# Tuning an antibody against a bacterial ABM domain-containing protein

The target, a bacterial ABM domain-containing protein: MILVTTRMKVLSEKRLELSQTLTSLSDSTRMEKGCQSCDFCQSIEDENQLFLLEEWDTRENLMTHLKSEHFKVLLGAMNFLQEPYKRMFHTVFYPKGMGKISAGNKRQNLIRLSSNL

The starting antibody Fv, numbered sequentially along its heavy (H:) and light (L:) chains: VH: EVQLVESGGGLVQPGRSLRLSCAASGFTLSSYEMHWARQVPGKGLEWVSGILPLTGYIEYADSVKGRFAMSRDNAKNSLYLEMNSLRTEDTALYYCAKRLFSFTVRTYVALDVWGQGTTVTVSS VL: DIQMTQSPSSLSASVGDRVTITCRASQSILRGLSWYQQKPGKAPKLLINSASNLQSGVPPWFSGSGSGTDFTLTISSLQPEDFATYYCQQGKALPLTFGQGTKVEIK

Predicted complex (target, then binder):
């Protein structure tokens, strides 16, 4: 499972517009093959601090999303931030004893993938 | 007061073109997701197209894709629908509408402001 | 596309009656249902968003309930101004889709 986090600090005068755009794009993203969840979040402490939290089942399905028209629209919207967005990709595993892990006796490796796209 | 006013409807022959306008007052049209919908007598309400703020990304209903072109003029606070290759099934009362959005009402698309509509009749 | 099936297509009622209109989605729309009122010659008016949230200025005898696929609009005591056609609309996914409408008529 791949967790994608996108941190965005929006210009105050574009907060309404970006929030609508992110809400609509999140709705579309949830419908895509392999999307397990997609949540648009706003910090209570800073109304301009926005987050997009996504869970994808496979790398292949995520890569298809990253080539999609909706993702291109998201990238275009990133021109309305106070600073460049930060997107991180994380390979996520269940902790031992918190879920079922079929990998057996192999040492678990948490792989952090970080990129700006 | 928040208002939307459609204009540009009329009687046209199949295969012709028509351009609808929607003038907004009391709010900045480009700050909101905006939609066109139509009402066909006997068939009810049908979504036609929508435009996002910022990027101006547009989605169309399959029935009009490739024939209709939605646009926005921020300086005139106006929304447009260019309808090409009109068919008799495009006969309807056309509305523009504004998405309801706030930081507490933002998850689902609901249309809180509608114009009175403009009638398009496509017949030979 | 998500189909919305509304019932009944029409009903006759008297002032003071309790009126119930149902709307069913072809797949789960969570709470993504809106209700509109439309009077002859007028545009639709948003009554309820997100299944149960009354719009400002909507009388308190209107209520909405439901989630998933089954939704209900209730008019607890029908008033003379409430004779109209009512539409449900799903707003979870594009294309936005509407029910066929329910005409509420004077008995």
């Amino acid at each position: 499972m791949i967790l994608v986090t996108t941190r965005m600090k929006v210009l105050s005068e574009k907060r309404l517009e970006l929030s609508q755009t992110l809400t609509s794009l999140s709705d579309s993203t949830r419908m895509e093959k392999g999307c397990q969840s997609c949540d648009f979040c706003q910090s209570i402490e800073d109304e301009n601090q926005l987050f997009l939290l996504e869970e994808w089942d496979t790398r292949e399905n995520l890569m298809t999303h990253l080539k999609s028209e909706h993702f291109k629209v998201l990238l275009g919207a990133m021109n309305f931030l106070q600073e460049p967005y930060k997107r991180m990709f994380h390979t996520v595993f269940y902790p031992k004893g918190m879920g079922k892990i079929s990998a057996g006796n192999k040492r678990q490796n948490l792989i952090r993938l970080s990129s700006n796209l | 007061e928040v208002q939307l006013v459609e204009s540009g409807g009329g009687l046209v022959q199949p295969g012709r073109s028509l351009r609808l306008s929607c003038a907004a007052s009391g709010f900045t049209l480009s700050s909101y997701e905006m939609h066109w919908a139509r009402q066909v007598p006997g068939k009810g309400l049908e979504w036609v197209s929508g435009i996002l703020p910022l990027t101006g990304y547009i989605e169309y209903a399959d029935s009009v894709k490739g024939r209709f072109a939605m646009s926005r003029d921020n300086a005139k606070n106006s929304l447009y629908l260019e309808m090409n290759s009109l068919r008799t099934e495009d006969t309807a009362l056309y509305y523009c509408a504004k998405r309801l959005f706030s930081f507490t009402v933002r998850t689902y698309v609901a249309l809180d402001v509608w114009g009175q509509g403009t009638t398009v009749t496509v017949s030979s | 596309d998500i189909q919305m099936t509304q019932s009944p297509s029409s009903l006759s009622a008297s002032v003071g009656d309790r009126v119930t209109i149902t709307c069913r989605a072809s797949q789960s729309i969570l709470r993504g249902l809106s209700w509109y009122q439309q009077k002859p010659g007028k545009a639709p008016k948003l009554l309820i968003n997100s299944a149960s949230n009354l719009q400002s200025g909507v009388p308190p005898w209107f209520s909405g309930s439901g989630s998933g696929t089954d939704f209900t609009l209730t008019i607890s005591s029908l008033q003379p101004e409430d004779f109209a056609t009512y539409y449900c609309q799903q707003g979870k996914a594009l294309p936005l889709t509407f029910g066929q409408g329910t005409k509420v008529e004077i008995k």

Nothing here is measured: every structure and outcome is a computed prediction.

## The heavy chain around target E17 and Q20

Suppose you are considering the H:S31R mutation in CDR-H1: does it bind better or worse than the starting antibody? Better, the prediction says. Serine hydrogen-bonds to target E17. Arginine makes that a salt bridge and lies against target L16, keeping the backbone hydrogen bond to Q20. A long, positive side chain seems to suit an acid with a greasy neighbour. This design becomes the parent, the best so far, on which new mutations are made.

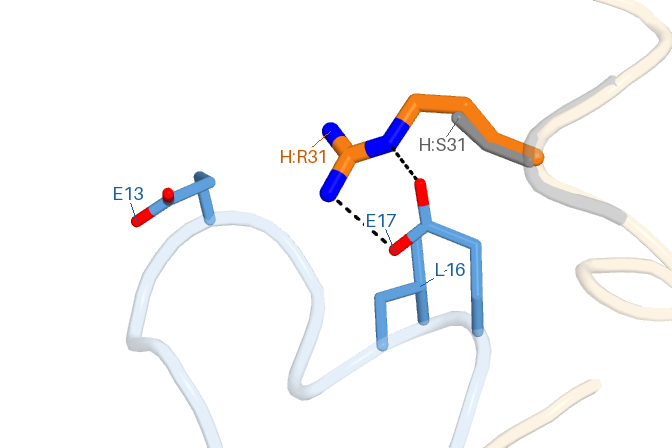
H:S31R beside target E13, L16 and E17, with the old side chain gray, the new one orange and the target's residues blue. Here and below, any dashes link polar atoms that lie close in one sampled model; the discussion ignores those that don't recur across predictions.

Does H:R31T leave binding better or worse than the parent's? Predicted binding is worse. Threonine still touches target E17 and keeps the backbone bond to Q20, but the salt bridge and L16 contact disappear. Like serine, it probably lacks the necessary reach and charge. Arginine stays.

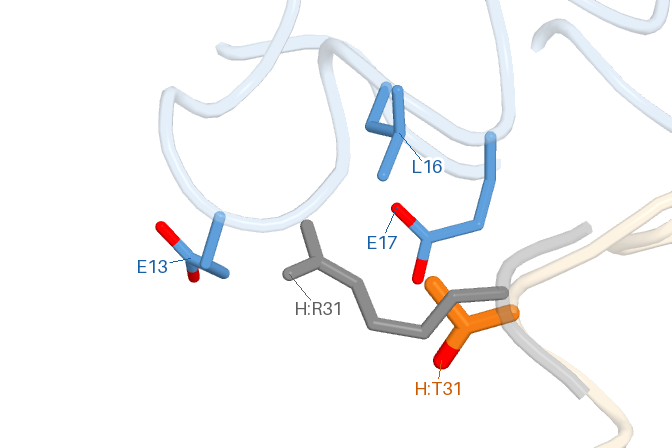
H:R31T beside target E13, L16 and E17.

Is H:P53N, in CDR-H2, worse at binding than the parent? Yes, it is predicted to be far worse. Proline rests against target E17 and Q20, its backbone hydrogen-bonded to T21. The mutant cannot be placed reliably, so there are no new contacts to compare. Proline's rigid ring may hold the loop in shape, and it stays.

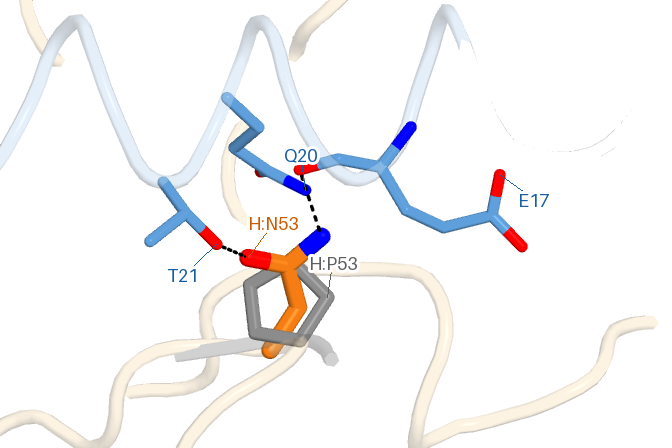
H:P53N with target E17, Q20 and T21.

Does H:E33I, back in CDR-H1, make a weaker or stronger partner? Stronger, as modelled. Isoleucine gives up glutamate's hydrogen bond to target S24, but nestles against Q20 and keeps the backbone bond there. Meanwhile, H:R99 trades its own bond to S24 for a salt bridge with target D27. Removing the acid may free that arginine while adding useful nonpolar surface. This is the new parent.

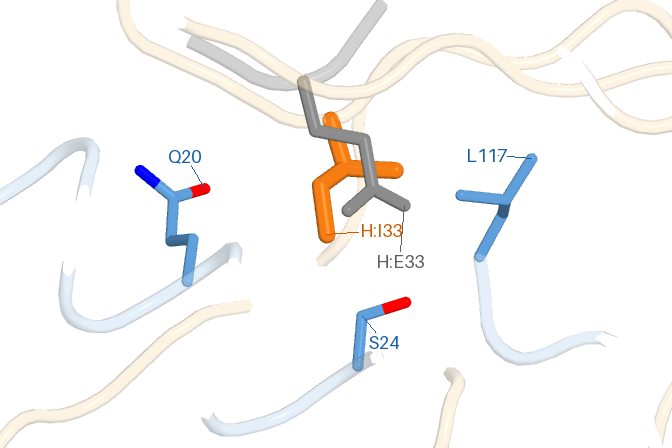
H:E33I with target Q20, S24 and L117.

Would a design combining H:I33N with the CDR-H2 mutations H:G50W and H:T55Y bind better or worse? Much worse; predicted binding drops steeply. Asparagine keeps only the backbone bond to target Q20, and the H:R99 salt bridge goes. Tryptophan reaches target S24 where glycine has no lasting contact, but tyrosine touches only G76, whereas threonine also covers V73 and A77. Lost packing may outweigh the gain, though no single mutation can be blamed. The parent stands.

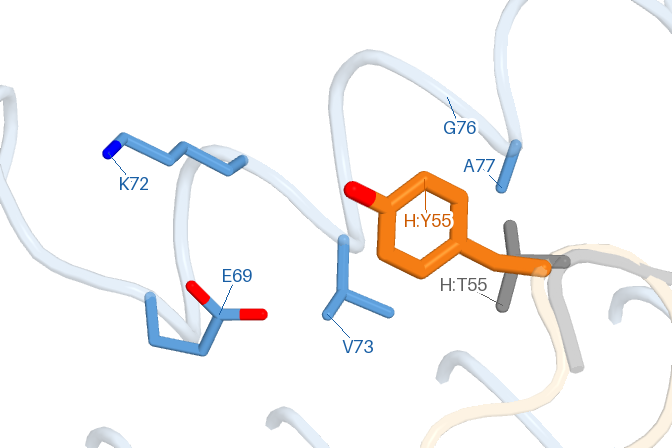
H:T55Y with target E69, K72, V73, G76 and A77.

## CDR-L3 and CDR-H3 at the rim

Does L:A93G, in CDR-L3, leave binding better or worse? Neither; computed binding looks about equal. The antibody shifts on the target, but neither alanine nor glycine makes a lasting contact. The parent keeps alanine.

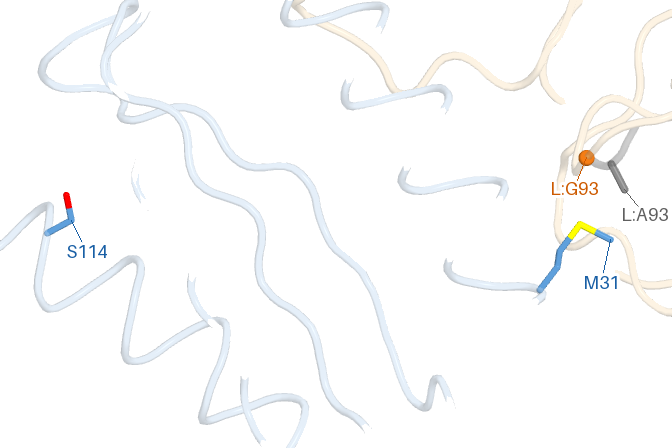
L:A93G with target M31 and S114.

Is H:T107N, in CDR-H3, a worse binder than the parent? No, it is predicted to be equivalent. Threonine only grazes target T23, so little seems lost when asparagine fails to engage it, and H:F101 picks up a contact there. The mutation is not kept.

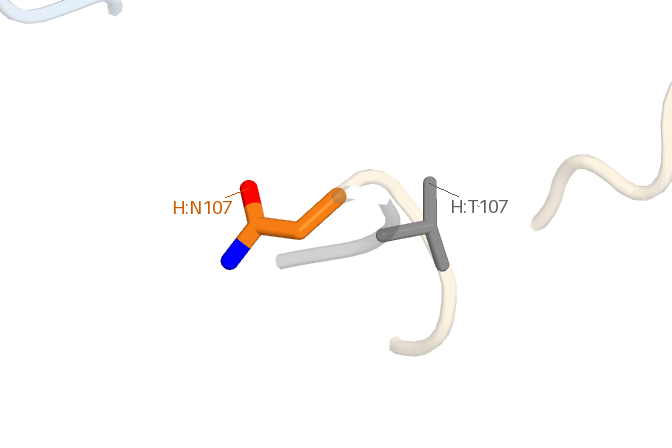
H:T107N, with no target residue near enough to draw.

Do H:T107S, L:A93G and L:P95K together make a weaker or stronger partner? Stronger, the prediction suggests. The backbone of L:G93 now hydrogen-bonds to target D27, which loses its salt bridge to H:R99. H:L52 and H:P53 gain contacts with target T21, and H:Y108 with T23. Neither the new serine nor the lysine touches the target consistently, much like the residues they replace, so the loops may simply settle differently. Glycine alone brings no gain, and credit belongs to the combination. All three enter the parent.

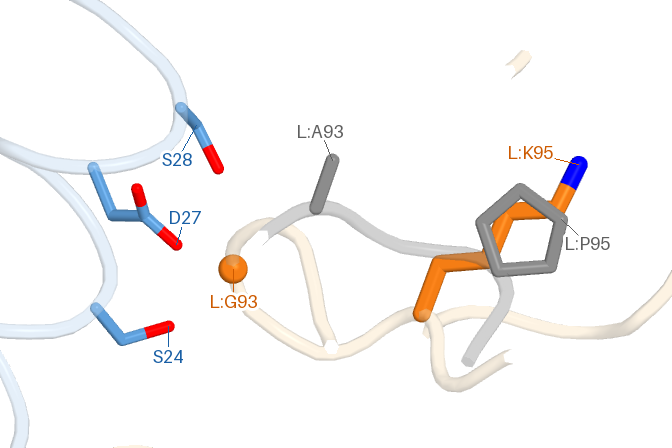
L:A93G and L:P95K near target S24, D27 and S28, with the old binder laid onto the new pose.

## The contacts around target L16, V73 and F80

If you ordered a design carrying H:R31Q, H:P53F and L:G93Q, should you expect better or worse binding? Far worse, by prediction. These positions supply the parent's salt bridge to target E17 and backbone bonds to T21 and D27. No dependable complex emerges, so contacts cannot explain the drop, although it echoes the earlier replacements of H:R31 and H:P53. The parent is unchanged.

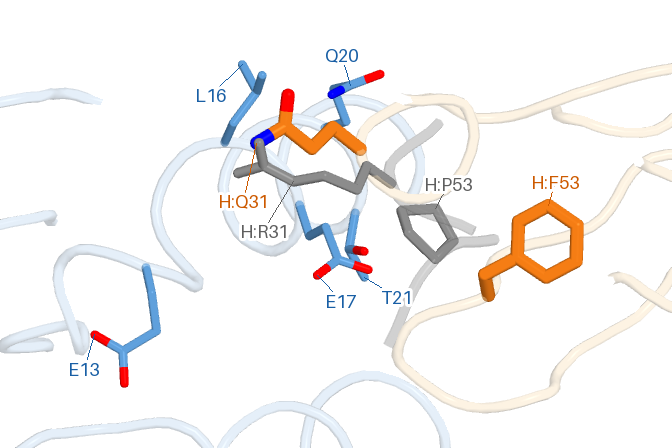
H:R31Q and H:P53F with target E13, L16, E17, Q20 and T21.

Do H:Y32G, H:F101L and H:Y108K leave binding better or worse? Modelled binding is much worse. In CDR-H1, glycine loses tyrosine's contact with target L16 and merely brushes Q20, which neighbouring H:I33 releases. In CDR-H3, leucine keeps L16 but misses phenylalanine's contacts with S19 and Q20, while lysine lets go of T23. H:R106 also ends up near the like-charged target R30. The rings probably provide broad cover for this helix, but their individual shares are unknown. All stay.

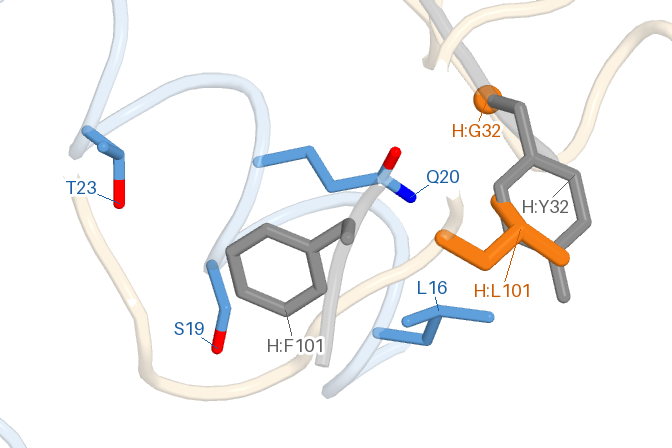
H:F101L and H:Y32G with target L16, S19, Q20 and T23.

Is a design with H:Y57H, H:F101M and L:G93N worse than the parent? Yes, by a large predicted margin. In CDR-H2, histidine retains target V73 but loses tyrosine's contacts with E69 and H70. Methionine only skims target L16, and asparagine hardly reaches D27, where glycine makes a backbone bond. A smaller ring and a flexible chain may cover these helices poorly, though the effects cannot be separated. None is carried forward.

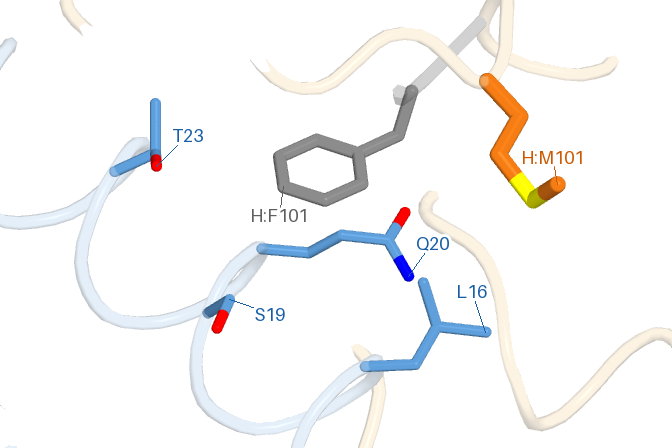
H:F101M with target L16, S19, Q20 and T23.

Is the H:L54Y design, altered in CDR-H2, a weaker or stronger partner? Weaker, as computed. Leucine fits among target E17, L18 and F80, whereas tyrosine holds only F80. Next door, H:P53 loses its backbone bond to target T21, and H:T55 loses G76. The ring may be too bulky here, and leucine stays.

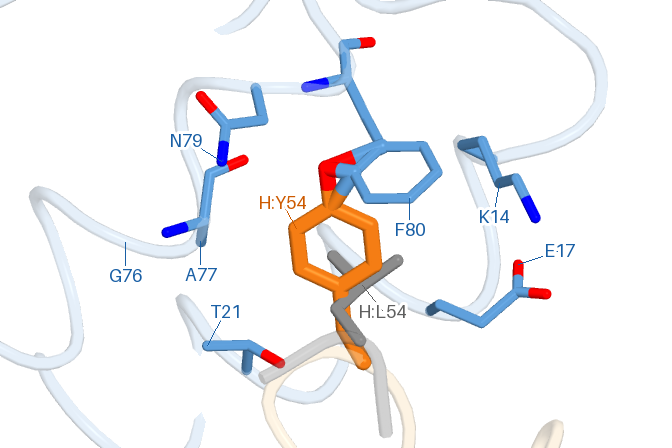
H:L54Y amid target residues including E17, T21, G76 and F80.

And if you ordered H:L54F, would it bind better or worse than the parent? Worse; expected binding drops. Phenylalanine touches target E17, A77 and F80 but misses leucine's L18 contact, and its neighbours suffer the same losses as with tyrosine. That points to ring size or shape rather than the hydroxyl. Leucine remains.

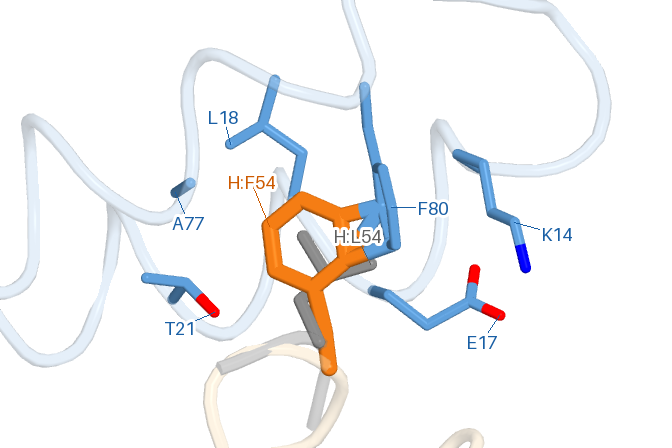
H:L54F amid target residues including E17, L18, A77 and F80.

Do H:R31W, H:Y57S and H:F101T leave binding better or worse? The prediction is far worse. They remove the charge facing target E17, the ring against E69, H70 and V73, and the ring over L16, S19 and Q20. Those losses are plausible causes, but the mutant's placement is too uncertain to tell. The parent stands.

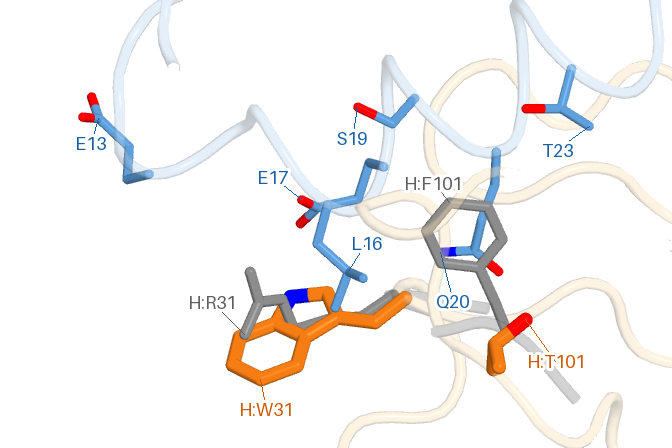
H:R31W and H:F101T near target residues including L16, E17, S19 and Q20, with the variant laid onto the parent's pose.

## The whole interface

The best design carries H:S31R, H:E33I, H:T107S, L:A93G and L:P95K. It is predicted to bind far better than the starting antibody, with a confidently modelled interface.

Its sequence: VH: EVQLVESGGGLVQPGRSLRLSCAASGFTLSRYIMHWARQVPGKGLEWVSGILPLTGYIEYADSVKGRFAMSRDNAKNSLYLEMNSLRTEDTALYYCAKRLFSFTVRSYVALDVWGQGTTVTVSS VL: DIQMTQSPSSLSASVGDRVTITCRASQSILRGLSWYQQKPGKAPKLLINSASNLQSGVPPWFSGSGSGTDFTLTISSLQPEDFATYYCQQGKGLKLTFGQGTKVEIK

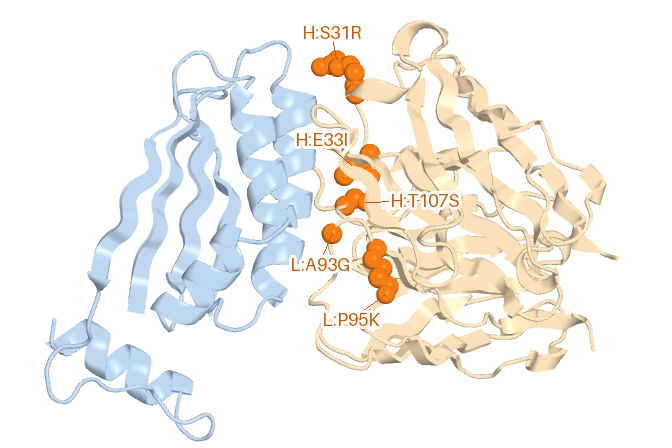
The whole final complex, with the target pale blue, the binder pale orange and side chains that differ from the start as orange spheres.

Along the target helix bearing L16, E17 and Q20, the predictions favor a long, positive side chain at H:31, nonpolar isoleucine at H:33 and proline at H:53. Beside target L18 and F80, they prefer a branched aliphatic leucine at H:54.

On evidence from combined mutations only, they also favor aromatic rings at H:32, H:101 and H:108 along that helix, and tyrosine at H:57 against target E69, H70 and V73. Glycine at L:93 offers its backbone to target D27 when accompanied by H:S107 and L:K95.

The changes to avoid, by these predictions, are a short, neutral residue at H:31, replacing the H:53 proline, an aromatic ring at H:54 and stripping several interface rings at once.